Designing a minibinder against a chagasin domain protein

The target is the proteinase inhibitor I42 chagasin domain-containing protein from Actinomycetes.

Target sequence: MKVRLLATVAALILSTVLGCHFESRNPPSTKTLQVPMNDVLTQSDISQNITLAVGNTLVVQLGSNYTTPYRWTPDAKIGDSAIVKQTSHEFVPPTSDALGAPGTEVWTFAALKPGSTTITTSYSSFVDKNAKPACTYTLSVTVR

Starting binder sequence: QKFSPEEKKKPMEKLKPILKKQGRRLDYEMVDKVFDFLARQGFSADAALELFIYNIKYVDQRQ

A model of the two together, with the target as the first chain:
């Protein structure tokens, strides 16, 4: 009688732990990538990669100098929007008030479902619409 | 592609008094890199100066 009760309790505890394990995924986390202004000003192509878990927030920080006629395209191009989606874009001004000091354009994305996709944005002139992008940023994203 | 030091001298000398009148400083290192960037994009030194003057006006409005 006691041995059977102990075995039953252990099986229930084990089932509860396994059920909680499947329901209790990794806590949501924020992952951050950044590209400094000097790289934006000197490179025509910048590539990064990252692995996320479903439910993660991704923050991408790209150097951006609003004293120039160049801006990153605010709505990033996402290869498969079922895998990740853009949730925000903003400009963070420099802390210095000196002319020419760079700021940062900041995107946030949500990881929605497992898979692999790309996120692309380009540093382009808003005064010469026929100009090629000065810099293209491409991020390879894997969501697990 | 870069502007020569001579090509940058005149634009930089024109920017300084504008900023001094506004009580502002110039980030010389970053502005120098931005001029070189604009040269690579095909802007003349005079066109790059005009872009900085334009953006001074709009940056002040965003303060």
């Amino acid at each position: 009688m006691k041995v059977r009760l102990l075995a039953t309790v252990a099986a229930l505890i084990l089932s509860t732990v396994l059920g909680c394990h499947f329901e209790s995924r990794n806590p949501p986390s924020t992952k951050t990538l950044q590209v400094p202004m000097n790289d934006v000003l000197t490179q025509s192509d910048i590539s990064q990669n990252i692995t996320l878990a479903v439910g993660n927030t991704l923050v991408v920080q790209l150097g951006s100098n609003y004293t120039t006629p160049y801006r990153w395209t605010p709505d990033a191009k996402i290869g498969d929007s079922a895998i990740v989606k853009q949730t925000s874009h903003e400009f963070v001004p420099p802390t210095s008030d000196a002319l020419g000091a760079p700021g940062t354009e900041v995107w946030t994305f949500a990881a929605l479902k497992p898979g692999s996709t790309t996120i692309t944005t380009s540093y382009s002139s808003f005064v010469d619409k026929n100009a090629k992008p000065a810099c293209t940023y491409t991020l390879s994203v894997t969501v697990r | 592609q870069k502007f020569s030091p001579e090509e940058k001298k005149k634009p930089m000398e024109k920017l300084k008094p504008i900023l001094k009148k506004q009580g502002r400083r110039l980030d010389y290192e970053m502005v120098d890199k931005v001029f070189d960037f604009l040269a690579r994009q095909g802007f003349s030194a005079d066109a790059a100066l005009e872009l900085f003057i334009y953006n001074i006006k709009y940056v002040d409005q965003r303060q």

Every structure and outcome here is a computed prediction, not a laboratory measurement.

1. Suppose the starting binder, our first template, takes R to H at position 25 and Q to Y at 41. R25 makes a backbone hydrogen bond with the target's L99, and Q41 touches the target's Y70 and A134. Is binding predicted to drop? Yes, sharply. Both new residues keep those contacts, H25 adds the target's A98, and Y41 hydrogen bonds to its A134 backbone. The contacts don't explain the loss.

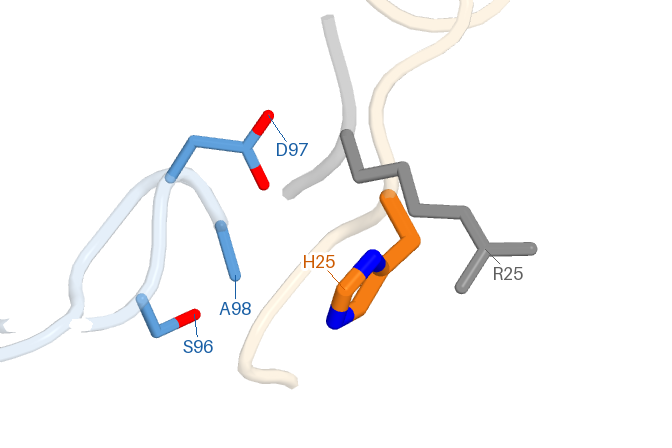
R to H at position 25 near the target's D97 and A98, with the old side chain gray, the new one orange and target residues blue. In every panel, a dashed line is a polar contact in that particular model; the text goes by what most predictions agree on, which may be fewer bonds.

2. M30 touches the target's M37, G100 and P102, and I56 its L99. Does a variant with M to D at position 30 and I to M at 56 at least match the template? Yes, it is predicted to match, and the template stays. D30 sits against the target's A101 and P102, while M56 still covers L99. Methionine apparently isn't essential at 30.

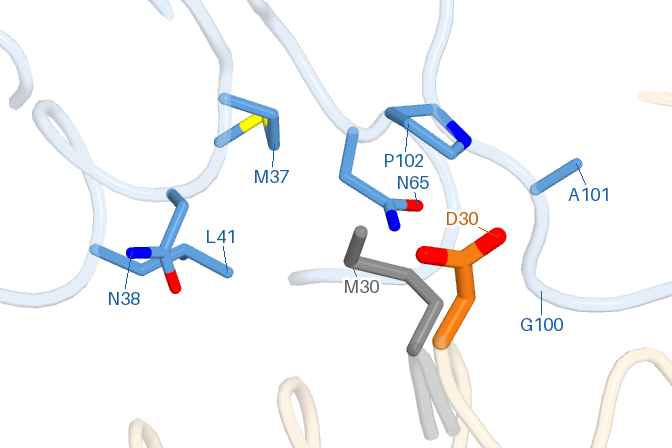
M to D at position 30, with the target's M37, G100, A101 and P102.

3. F37 nestles among the target's L41, Y70, Y123 and A134, while F43 grazes its Y70. Do F to S at position 37 and F to L at 43 help or hurt predicted binding? They hurt badly, and the binder can no longer be placed reliably. Small, polar serine probably leaves a hydrophobic pocket empty, though the replacement at 43 may contribute.

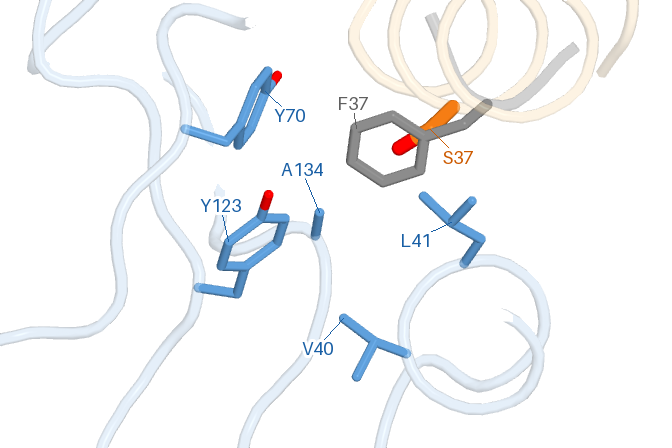
F to S at position 37, among the target's L41, Y70, Y123 and A134.

4. Next come V to K at position 34, R to L at 40 and Q to V at 63. V34 touches the target's T68, R40 hydrogen bonds to its L41 backbone, and Q63 has no lasting contact. What is the expected outcome? Binding is likely much weaker, with no trustworthy arrangement of the complex. Burying lysine's charge or losing arginine's hydrogen bond could each be responsible.

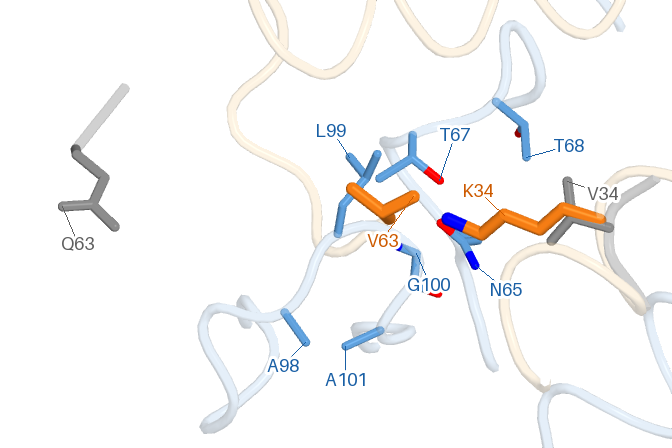
V to K at position 34 and Q to V at 63, overlaid on the earlier pose, with target residues including T68 and L99.

5. Assume R to K at position 24, L to F at 38 and N to R at 55. R24 hydrogen bonds to the target's D97 backbone, L38 touches its Y70, and N55 rests on its T67, bonding to the backbone. Does predicted binding fall? No, it rises, and this becomes the template. F38 spans the target's T68 and Y70, K24 only brushes D97, and R55 bonds to the Y66 backbone, close to the target's positive R71. The larger ring at 38 may fill space better, but no replacement is isolated.

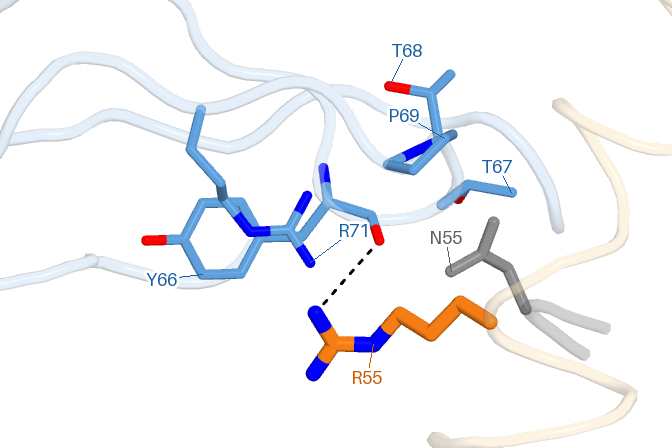
N to R at position 55, beside the target's Y66, T67 and R71.

6. K24 skims the target's D97, L51 touches its P69, and F52 its T67, L99 and G100. Is a variant with K to Q at position 24, L to F at 51 and F to H at 52 as good as the template? No, it is predicted to fall short. F51 keeps the target's P69, but Q24 and H52 make no steady contact. Losing phenylalanine's hydrophobic cover at 52 is a plausible cause.

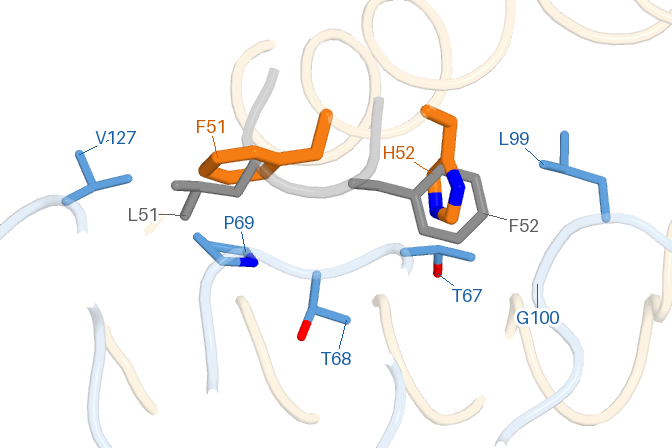
L to F at position 51 and F to H at 52, near the target's T67, P69 and L99.

7. F37 fills the target's pocket by Y70 and Y123, L51 meets its P69, and F52 its T67, L99 and G100. Are F to V at position 37, L to V at 51 and F to R at 52 a predicted gain or a liability? A severe liability, leaving the binder's position uncertain. Valine is hydrophobic but probably too short for the pocket, and arginine at 52 puts charge on a largely nonpolar patch.

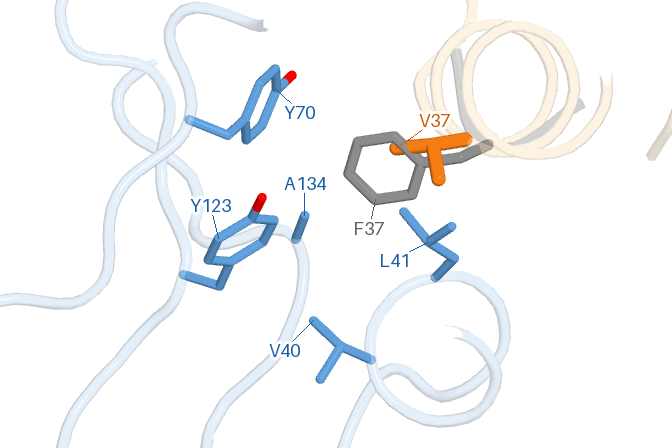
F to V at position 37, overlaid on the earlier pose, with the target's L41, Y70 and Y123.

8. R25 now forms a salt bridge with the target's D97, M30 touches its M37 and P102, and R55 bonds to its Y66 backbone. What should we expect from R to E at position 25, M to I at 30 and R to M at 55? Likely weaker binding. E25 keeps only its backbone bond to the target's L99, I30 trades M37 for G100, and M55 spreads over T67 to P69 and F126. An acid near the target's D97 may be repelled.

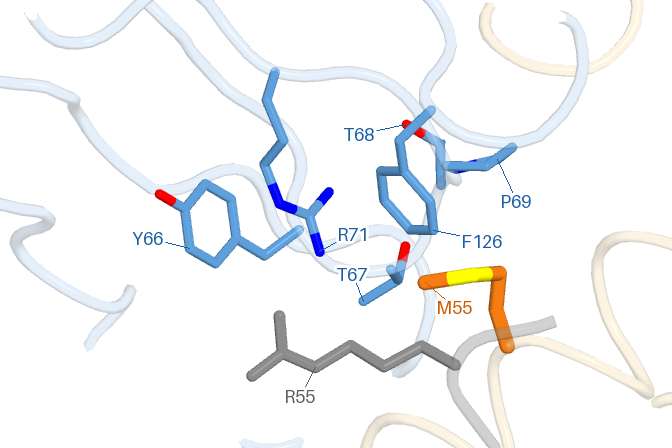
R to M at position 55, with the target's T67, T68, P69 and F126.

9. Suppose we introduce F to K at position 38, L to F at 51 and R to F at 55. F38 covers the target's T68 and Y70, L51 its P69, and R55 its T67. Is binding predicted to weaken? Yes, greatly. F51 gains the target's V127 and F55 reaches its F126, but K38 loses Y70. Lysine probably substitutes poorly for a ring there, and the added bulk at 55 may also cost something.

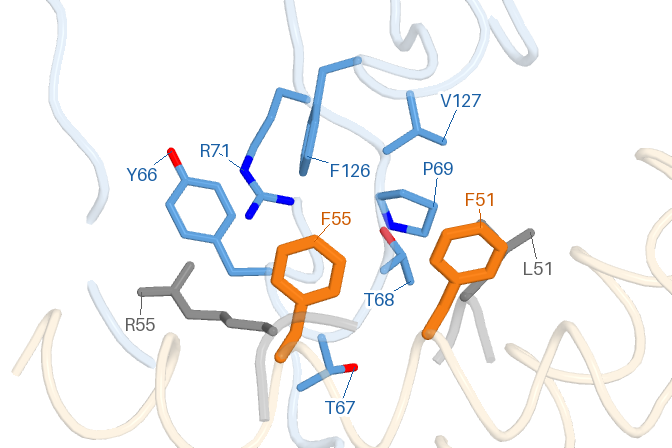
R to F at position 55 and L to F at 51, with the target's P69, F126 and V127.

10. F43 touches the target's D128, L51 its P69, and F52 its T67, L99 and G100. Do F to V at position 43, L to Q at 51 and F to W at 52 meet the template's standard? No, predicted binding is weaker. V43 loses contact, Q51 keeps the target's P69, and W52 hydrogen bonds to T67 but leaves L99 and G100. The binder's D27 also loses its backbone bond to the target's L99, suggesting that tryptophan disturbs that loop pairing.

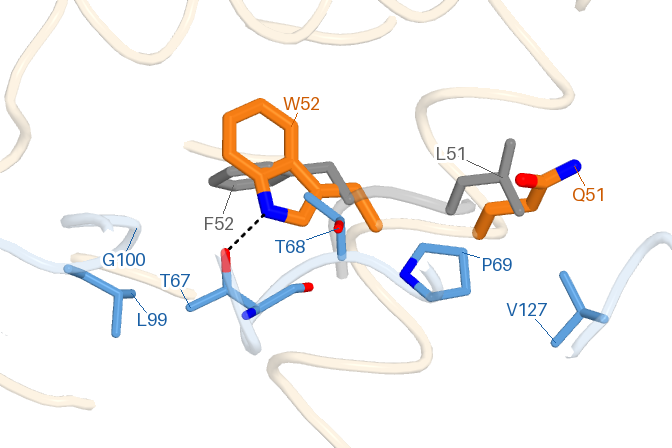
F to W at position 52 and L to Q at 51, near the target's T67, T68 and P69.

11. L19 touches the target's L99, R25 pairs with its D97 and its L99 backbone, and F43 meets its D128. Do L to A at position 19, R to P at 25 and F to Y at 43 help or hurt? They improve predicted binding and enter the template. A19 still reaches the target's L99, P25 keeps the backbone bond without the salt bridge, and Y43 hydrogen bonds to D128. Proline may stiffen the binder's loop in a useful shape, and tyrosine's hydroxyl suits an acidic neighbor.

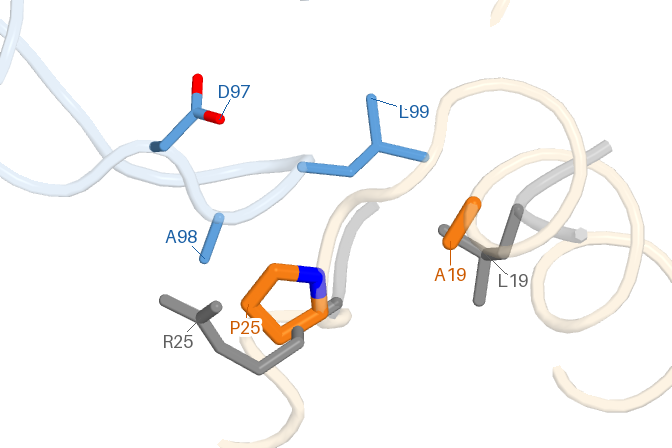
R to P at position 25 and L to A at 19, beside the target's D97, A98 and L99.

12. F37 occupies the target's pocket, Q41 touches its A134, and L51 its P69. What is expected of F to M at position 37, Q to M at 41 and L to F at 51? Likely comparable binding, so the template stays. M37 keeps all of phenylalanine's partners, M41 adds the target's K132, and F51 its V127. The pocket seems to need hydrophobic reach more than a ring.

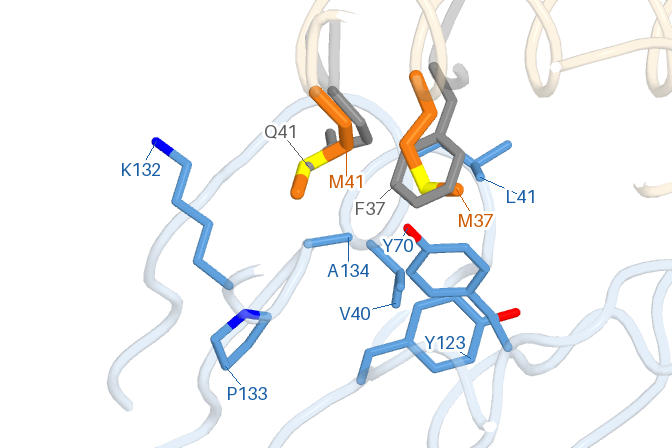
F to M at position 37 and Q to M at 41, with the target's Y70, Y123, K132 and A134.

13. Assume L to F at position 15, M to F at 30 and F to L at 52. L15 has no regular target contact, M30 touches the target's M37 and P102, and F52 its T67 and G100. Does predicted binding decline? Yes, steeply. F15 stays off the interface and F30 keeps the same partners, but L52 only grazes the target's T67 and T68, and the binder's A19 loses the target's L99. Losing the ring at 52 is again a suspect.

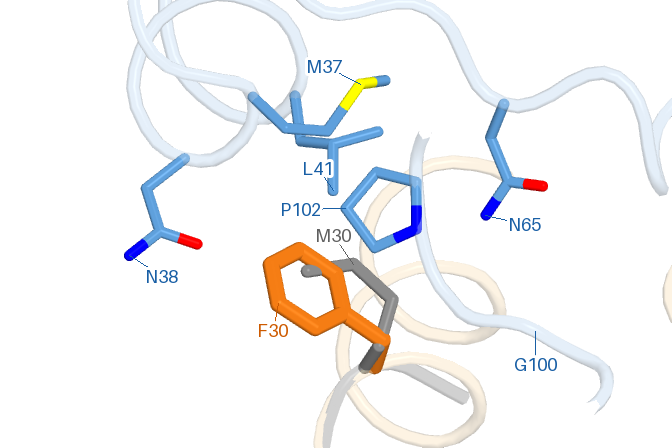
M to F at position 30, with the target's M37, G100 and P102.

14. L26 touches the target's L99, and R55 lies near its like-charged R71. Can L to F at position 26 and R to A at 55 equal the template? Yes, the pair is predicted to surpass it and is carried forward. F26 keeps the target's L99, which the binder's I18 now reaches too, and A55 settles against the target's T67, T68 and P69. Alanine probably relieves repulsion and lets the helix sit closer, though F26 may share the credit.

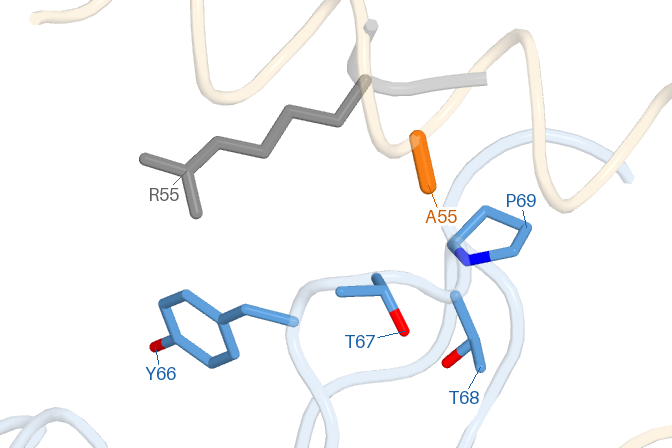
R to A at position 55, against the target's T67, T68 and P69.

15. Y43 bonds to the target's D128, A55 rests on its T67 to P69, and Y58 on its F126. Are Y to E at position 43, A to W at 55 and Y to S at 58 an asset or a liability? A large predicted liability. W55 extends to the target's F126 and V127, but E43 and S58 lose contact, and the binder's Y54 leaves the target's F126. Tryptophan may crowd out its neighbors, while glutamate is a poor partner for aspartate.

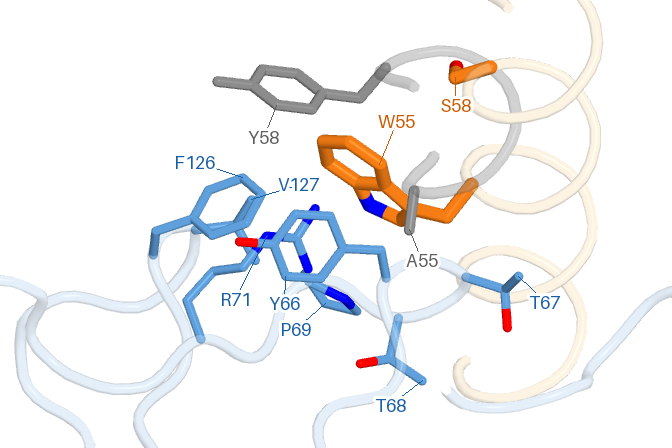
A to W at position 55 and Y to S at 58, with the target's P69, F126 and V127.

16. I18 touches the target's L99, F52 its T67, and A55 its T67 to P69. What is the outlook for I to L at position 18, F to H at 52 and A to R at 55? Binding is likely far weaker. L18 and H52 make only glancing contact. R55 regains its bond to the target's Y66 backbone but again approaches R71, and the binder's Y54, Y58 and V59 lose their hold on the target's F126 and Y66. Arginine may push this helix away.

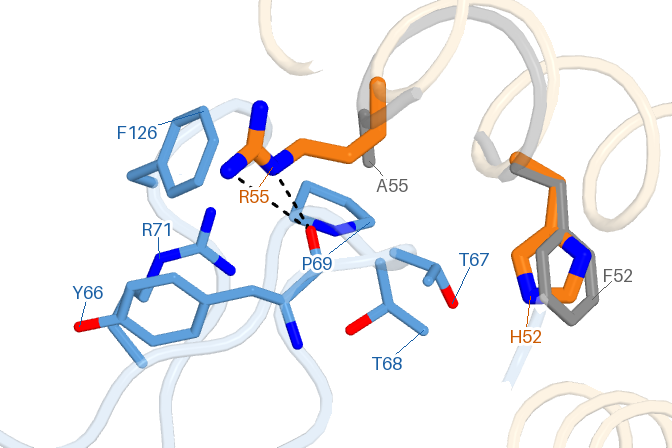
A to R at position 55 and F to H at 52, near the target's Y66, T67 and R71.

17. Suppose we make L to A at position 51, which touches the target's P69, and D to L at 60, which has no stable contact. Is binding predicted to drop? No, it stays about level, and the template is kept. A51 still meets the target's P69 and L60 stays off the interface, so 51 seems to need little bulk. The binder's Y43 loses its bond to the target's D128, suggesting that bond is dispensable.

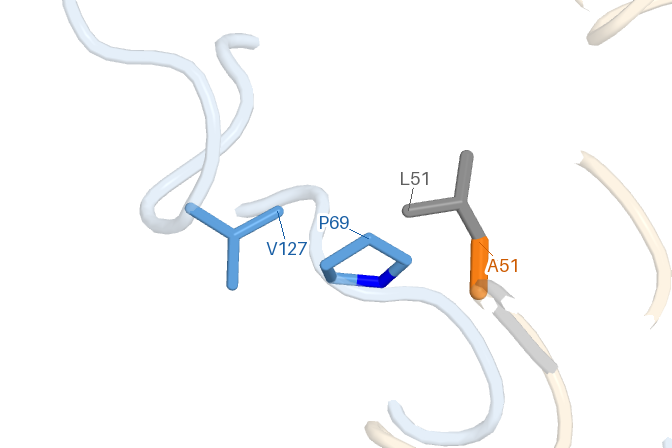
L to A at position 51, with the target's P69 and V127.

The best design comes from trial 14. It carries A19, K24, P25, F26, F38, Y43 and A55, and is predicted to bind far better than the start, with a confidently modelled interface.

Final binder sequence: QKFSPEEKKKPMEKLKPIAKKQGKPFDYEMVDKVFDFFARQGYSADAALELFIYAIKYVDQRQ

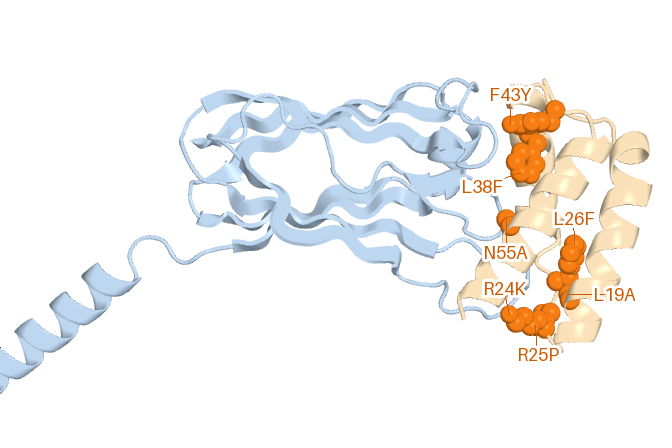
The final complex, with the target pale blue, the binder pale orange and side chains that differ from the start as orange spheres.

Most replacements came in groups, so these preferences are inferences. The predictions favor a long hydrophobic side chain, F or M, at binder position 37, filling the target's pocket of L41, Y70, Y123 and A134. They favor F at 38 against the target's Y70, and F at 52 against its T67, where every alternative appeared in a variant predicted to be weaker.

Around the target's L99, they favor backbone hydrogen bonds from the binder's P25 and D27, with hydrophobic cover from I18, A19, F26 and I56. A small side chain at binder position 55 suits the target's T67 to P69, with the binder's Y54 and Y58 resting on the target's F126. Tyrosine suits 43, while 51 appears permissive.

The predictions argue against short side chains at binder position 37, lysine at 38, bulk or positive charge at 55, and acids at 25 or 43, which face the target's D97 and D128.